The starting design was a 79-residue minibinder that laid its second and third helices against a largely helical patch of the target, ORF079.

Target sequence: MPEDFKEFSVKVWRTNSNMTQQDVADKLGVTKQSVIRWEKDSTELKGLQLYALAKLFNTEVDYIKAKKI

Starting binder: MTKEEYIKKVKDSYEKLLKEYGFSPYGSSPAYEAVSFLADVAIDYVETYKKRGISDEELEEFLDEFIDWLASILKAANQ

In silico complex, binder last:
């Protein structure tokens, strides 16, 4: 298995998980607008949000497109 | 602080906030489920932060965000 991994946007991970933006918002206790912002501009993702999304989608932060500071 | 002390801080903060806003670990609600999920996220982060090269200062900022996020969820649900 190649060590190089593909990363996908939040939108791709969410849709592949068969979840709406509202579903993600409910699971994380945030507003739908927060999820919309994360999908439009990955620089809005902070450490906690990024790790929460990774756990929600059953993946690792390395596989989510984000500006990791 | 040690990793174990940070984990205790996460758990203590979680329990304290649940009590403060009147949520019971014996009941199930969307707010309780969200904060429980985020507590698990925070514990996983603390368990691995040194291996990831994350500083204590960065970890403390993460934990401040975690506490604020939990409080926000519980406050909204309590209204």
């Amino acid at each position: 298995m190649p060590e190089d991994f593909k990363e996908f946007s939040v939108k791709v991970w969410r849709t592949n998980s068969n979840m709406t933006q509202q579903d993600v918002a409910d699971k994380l206790g945030v507003t739908k607008q927060s999820v919309i912002r994360w999908e439009k501009d990955s620089t809005e993702l902070k450490g906690l949000q990024l790790y929460a999304l990774a756990k929600l989608f059953n993946t690792e932060v390395d596989y989510i497109k984000a500006k990791k500071i | 602080m040690t990793k174990e002390e940070y984990i205790k801080k996460v758990k203590d903060s979680y329990e304290k906030l649940l009590k403060e806003y009147g949520f019971s670990p014996y009941g199930s609600s969307p707010a309780y489920e969200a904060v429980s999920f985020l507590a698990d996220v925070a514990i996983d982060y603390v368990e691995t932060y040194k291996k990831r090269g994350i500083s204590d200062e960065e970890l403390e900022e993460f934990l401040d965000e975690f506490i604020d996020w939990l409080a926000s969820i519980l406050k909204a649900a309590n209204q």

From helix 2, the binder's Phe37 and Val41 covered a surface formed by the target's Leu28, Tyr51, Ala52, Lys55 and Leu56. Further along that helix, Asp44 made a salt bridge with target Lys55, while Tyr45 and Arg52 met target Tyr51. From helix 3, Trp69 lay against target Val30, Leu48 and Gln49 and hydrogen-bonded to the backbone of target Leu28, flanked by the binder's Phe62 and Ile73.

All the structures and binding effects described here were predicted by computation, and none was measured.

## Round 1: Helix 3

The binder received tyrosine in place of Phe66, threonine in place of Ile73 and arginine in place of Ala76. Together they were expected to help, and this design became the current lead.

Ile73 had simply rested on Gly29 in a target loop, whereas threonine also hydrogen-bonded to its backbone. Arg76 bonded to the same backbone and reached target Thr31, where alanine had made no steady contact. Glycine leaves its backbone accessible, which plausibly suited these polar partners. Position 66 still only grazed target Leu48.

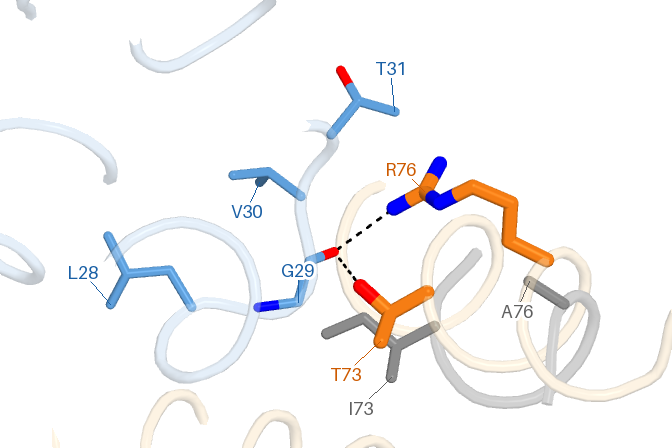
Threonine in place of Ile73 and arginine in place of Ala76 near target Gly29 and Thr31, with old side chains gray, new ones orange and target residues blue. In every panel, a dashed line is a polar contact in that particular model; the text follows the consensus of the predictions, so the two can differ.

## Round 2: Positions 30 and 62

Lysine in place of Pro30 and leucine in place of Phe62 were expected to help, and both were carried forward.

Early in helix 2, Lys30 formed a salt bridge with target Asp26, which proline had only brushed. On helix 3, Leu62 kept phenylalanine's contact with target Leu48 but gave up Gly47 and Tyr51. Nearby, binder Glu65 gained contact with target Lys46 and a hydrogen bond to the backbone of target Gln49. The new charge pair offered a likely explanation, though neither substitution was tested alone.

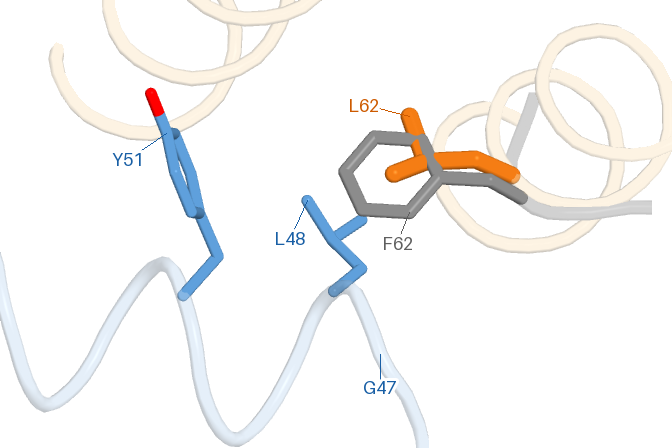
Leucine in place of Phe62, beside target Gly47, Leu48 and Tyr51.

## Round 3: Helix 2

Next came asparagine in place of Glu33 and isoleucine in place of Thr48, a pair expected to hurt. The current lead stayed.

Position 33 had no steady target contact either way. Ile48 sat more fully against target Tyr51 than threonine had, but binder Asp44 lost a hydrogen bond to that tyrosine, and binder Glu65 lost its bonds to the target backbone at Leu48 and Gln49. The added packing may not have repaid those losses.

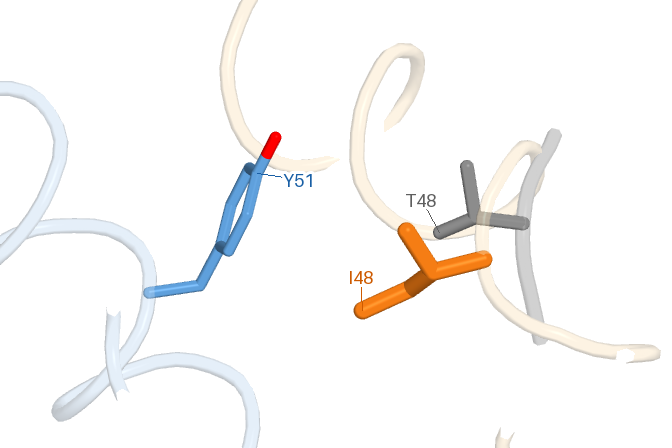
Isoleucine in place of Thr48 beside target Tyr51, with the old binder overlaid on the new pose.

## Round 4: Positions 34, 37 and 76

Leucine in place of both Ala34 and Phe37, with lysine in place of Arg76, was expected to hurt badly and was dropped.

The variant could not be placed reliably on the target, so its contacts were unknown. In the current lead, both helix 2 residues touched target Leu28, and Arg76 held the target's Gly29 loop. Crowding at 34, a missing aromatic ring or lysine's more limited hydrogen bonding could each have contributed.

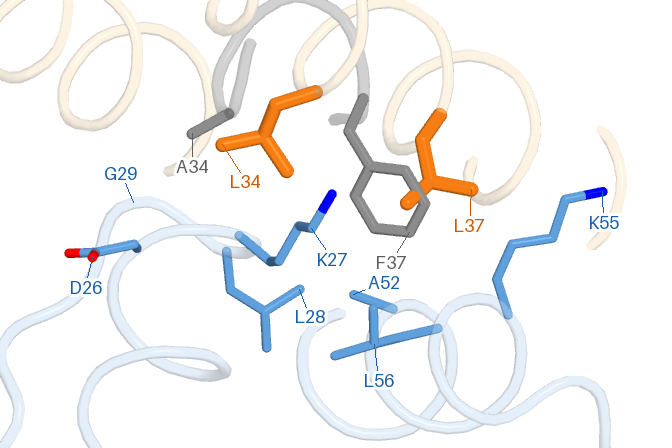
Leucine in place of Phe37 and Ala34, near target Leu28, Lys55 and Leu56.

## Round 5: Positions 34, 41 and 65

This round combined leucine in place of Ala34, alanine in place of Val41 and arginine in place of Glu65. The set was expected to hurt severely.

Again no dependable binding arrangement emerged. Alanine would cover less of target Tyr51, Ala52 and Lys55 than valine had, and arginine would bring a positive charge toward target Lys46. Bulk at 34 remained a suspect too.

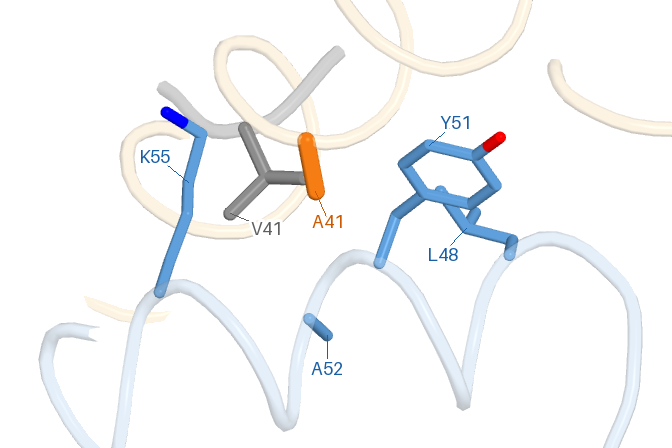
Alanine in place of Val41, with target Tyr51, Ala52 and Lys55.

## Round 6: Positions 30, 62 and 65

Putting methionine in place of Lys30, tyrosine in place of Leu62 and lysine in place of Glu65 was expected to hurt greatly.

With the binder's placement uncertain, only the old contacts offered clues. Methionine could not keep the salt bridge to target Asp26, tyrosine was a larger and more polar partner for target Leu48, and the charge near target Lys46 was again reversed.

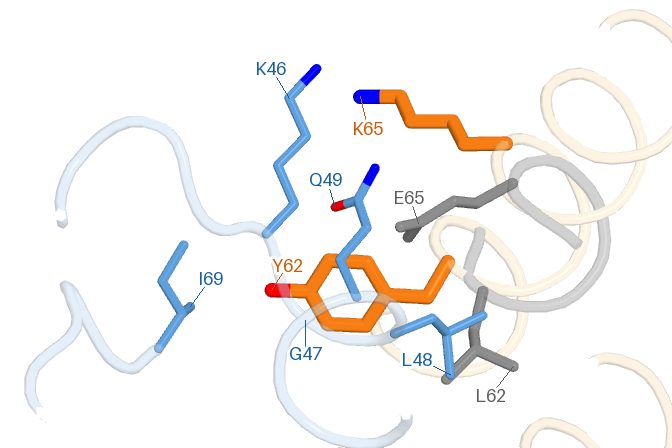
Lysine in place of Glu65 and tyrosine in place of Leu62, near target Lys46, Leu48 and Gln49.

## Round 7: Neighbors on helix 3

Aspartate in place of Glu65 and glutamate in place of Tyr66 were expected to hurt substantially.

No convincing complex formed, even though position 65 kept its charge. Aspartate is one carbon shorter and may have fallen short of the target backbone at Leu48 and Gln49. Alternatively, although Tyr66 had scarcely met the target, exchanging its ring for a charge may have unsettled the binder itself.

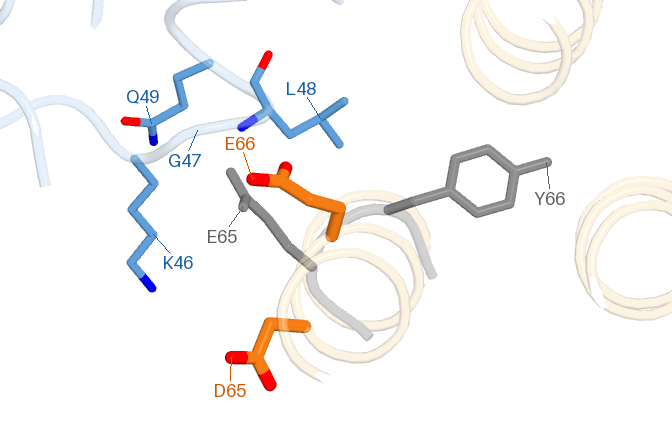
Aspartate in place of Glu65 and glutamate in place of Tyr66, overlaid on the earlier pose near target Lys46 through Gln49.

## Round 8: Positions 65 and 73

Leucine went in place of Glu65 and aspartate in place of Thr73, substitutions expected to hurt a great deal.

Both original side chains had hydrogen-bonded to the target backbone. Leucine's side chain cannot do that, and aspartate normally cannot donate a hydrogen bond as threonine may have done at target Gly29. This remained an inference, since the variant found no reliable position.

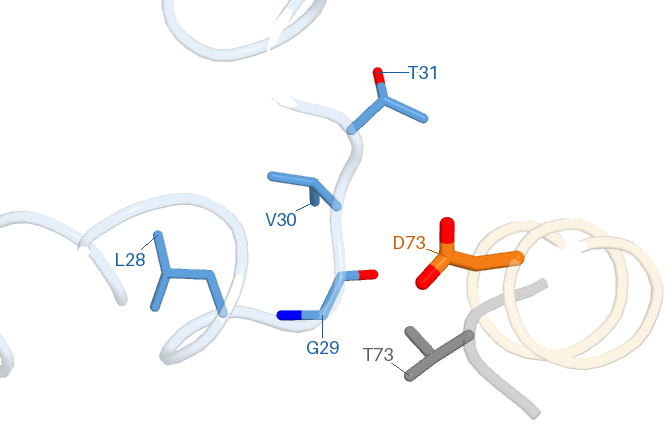
Aspartate in place of Thr73, overlaid on the earlier pose beside target Leu28 through Thr31.

## Round 9: Positions 45, 62 and 76

With glutamine in place of Tyr45, threonine in place of Leu62 and phenylalanine in place of Arg76, this round was expected to hurt sharply.

Gln45 still met target Tyr51, but Thr62 only skimmed target Leu48. Phe76 lost arginine's bond to target Gly29 and its contacts with Val30 and Thr31. New packing elsewhere against target Tyr51 and Leu48 apparently did not compensate.

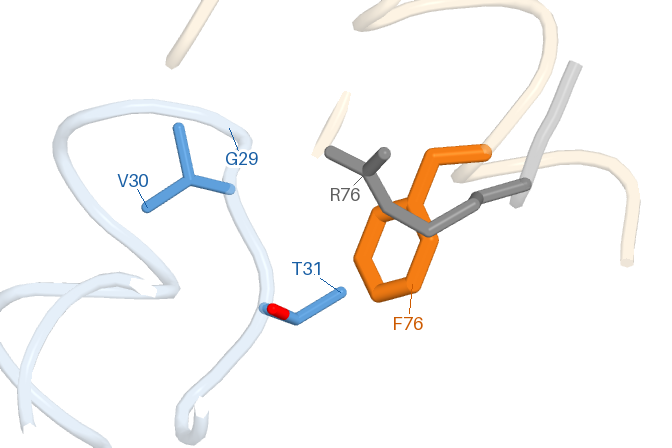
Phenylalanine in place of Arg76, near target Gly29, Val30 and Thr31.

## Round 10: Positions 30, 38 and 65

Phenylalanine in place of Lys30, tyrosine in place of Leu38 and isoleucine in place of Glu65 were expected to hurt heavily.

The modelled complex was too uncertain to read. The substitutions removed the charge that paired with target Asp26 and the group that bonded to the target backbone at Leu48 and Gln49. Leu38, on helix 2, had only lightly touched target Leu28 and Ala52, and its site may not have suited a tyrosine.

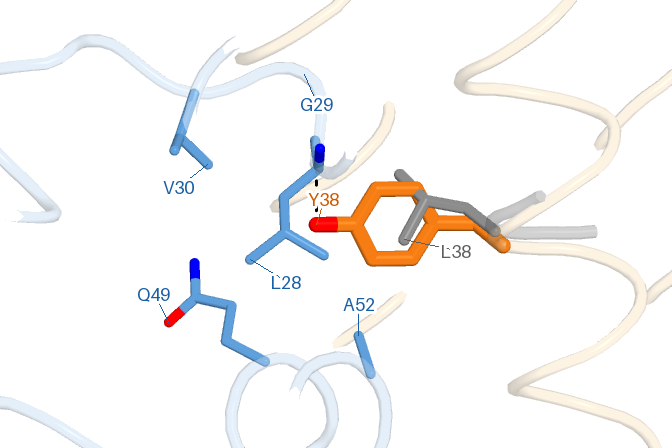
Tyrosine in place of Leu38, with target Leu28, Gln49 and Ala52.

## Round 11: Positions 14, 47 and 54

The binder took arginine in place of Tyr14, lysine in place of Glu47 and valine in place of Ile54. These were expected to help, and the variant replaced the round 2 design as the current lead.

The positions lay in helix 1, helix 2 and a loop, respectively. None touched the target steadily before or after, so the contacts did not explain the gain. An effect on the binder's fold or overall charge was possible.

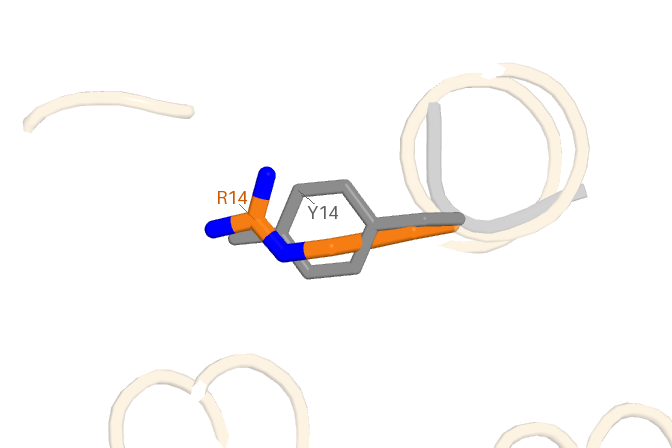
Arginine in place of Tyr14, with no target residue near enough to draw.

## Round 12: Positions 34, 45 and 65

Methionine in place of both Ala34 and Tyr45, plus isoleucine in place of Glu65, was expected to hurt badly and was not kept.

Met34, like alanine, made only glancing contacts, while Met45 retained target Tyr51 and added Leu48. Ile65 kept target Leu48 but lost Lys46. The binder's Trp69, Thr73 and Arg76 also lost packing against target Trp38, Gly29 and Val30, respectively, suggesting that helix 3 sat less snugly.

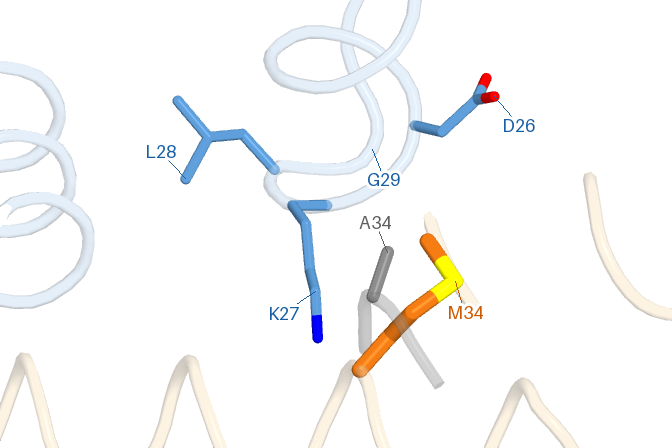
Methionine in place of Ala34, beside target Asp26 through Gly29.

## Round 13: Positions 38 and 58

Tyrosine in place of Leu38 returned, now with serine in place of Glu58, and the pair was expected to hurt severely.

Tyr38 lost even leucine's faint contacts with target Leu28 and Ala52, and position 58 on helix 3 had no steady contact in either design. Binder Leu62 came away from target Leu48, and binder Trp69 from target Trp38. The larger ring may have shifted the helices, although serine could also have destabilized helix 3.

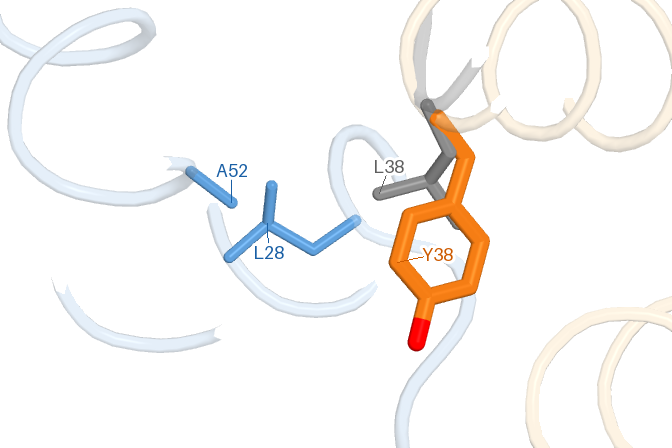
Tyrosine in place of Leu38, near target Leu28 and Ala52.

## Round 14: Positions 41, 62 and 65

Threonine in place of Val41, phenylalanine in place of Leu62 and glutamine in place of Glu65 were expected to hurt, leaving the current lead unchanged.

Thr41 kept target Tyr51 and Ala52 but traded Lys55 for Leu48, and Phe62 regained target Gly47. Gln65 lost target Lys46 and merely brushed Gly47 and Leu48. That looser fit, or a hydroxyl in the nonpolar patch at 41, may have outweighed the added contacts.

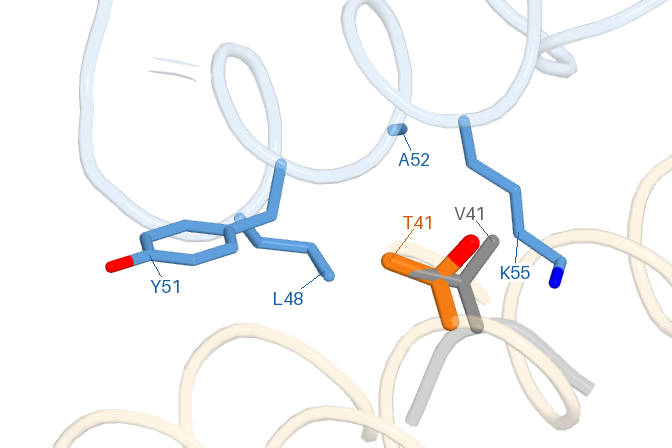
Threonine in place of Val41, with target Leu48, Tyr51, Ala52 and Lys55.

## Round 15: Early in helix 2

This round put glutamate in place of Lys30, serine in place of Ala34 and tyrosine in place of Phe37. The combination was expected to hurt greatly.

New hydrogen bonds reached the target backbone, from Ser34 to Asp26, Lys27 and Gly29, and from Tyr37 to Ala52 and Leu56. However, Glu30 set a negative charge beside target Asp26, where a salt bridge had been, and binder Val41, Glu65 and Trp69 each lost some packing. Repulsion and poorer seating plausibly cost more than the bonds returned.

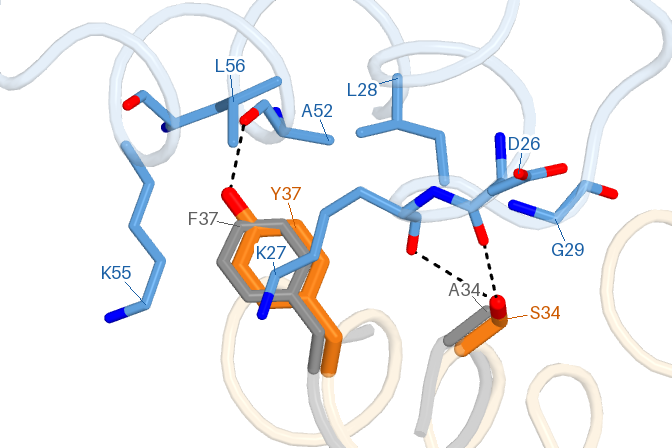
Tyrosine in place of Phe37 and serine in place of Ala34, near target Asp26, Lys27, Gly29, Ala52 and Leu56.

## Round 16: Positions 30, 58 and 62

Tyrosine in place of Lys30, glutamine in place of Glu58 and alanine in place of Leu62 were expected to hurt and were set aside.

Tyr30 still leaned on target Asp26 but could not form the salt bridge, and Ala62 hardly reached target Leu48. Either loss could have mattered, even with binder Tyr45 now touching Leu48. Position 58 stayed off the interface.

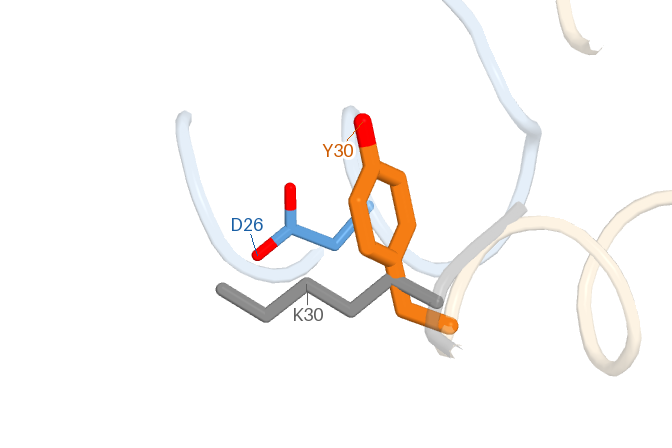
Tyrosine in place of Lys30, beside target Asp26.

## Round 17: Positions 44, 65 and 76

Introducing valine in place of Asp44, glutamine in place of Glu65 and tyrosine in place of Arg76 was expected to hurt a great deal.

Neither Val44 nor Tyr76 held a steady contact, so the salt bridge to target Lys55 and arginine's bond to target Gly29 disappeared. Gln65 lost target Lys46 and only grazed Leu48. Losses on both helices probably added up.

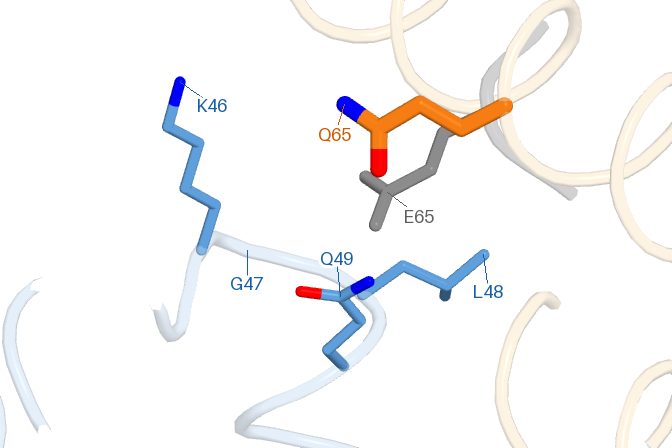
Glutamine in place of Glu65, near target Lys46 through Gln49.

## What the predictions favored

The best design was the lead from round 11, which carried the substitutions of rounds 1, 2 and 11. Together they were expected to help greatly relative to the start, and the interface was predicted with confidence.

Final binder: MTKEEYIKKVKDSREKLLKEYGFSPYGSSKAYEAVSFLADVAIDYVKTYKKRGVSDEELEELLDEYIDWLASTLKRANQ

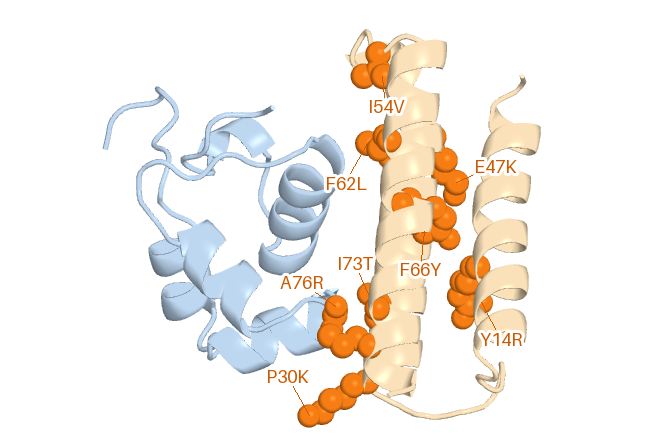
The final complex, with the target pale blue, the binder pale orange and side chains that differ from the start as orange spheres.

The predictions favored a nonpolar center with polar anchors around it. The binder's Phe37, Val41 and Tyr45 covered the target surface from Leu28 across to Tyr51, with binder Arg52 alongside, and a medium-sized leucine at 62 met target Leu48. Binder Trp69 spanned target Leu28, Val30, Trp38, Leu48, Gln49 and Ala52, though no alternative to it was tried.

Around that center, the favored binder had a positive charge at 30 for target Asp26, a negative one at 44 for target Lys55, and glutamate at 65 against target Lys46 and Leu48. Threonine at 73 and arginine at 76 supplied hydrogen bonds to the target's Gly29 backbone.

The predictions disfavored every variant that replaced the binder's Lys30, Leu62, Glu65 or Arg76, enlarged Ala34 or put tyrosine at 38. Because substitutions always came in groups, these were patterns rather than isolated effects. They argued for preserving the charge pairs and the close fit of both helices before adding further contacts.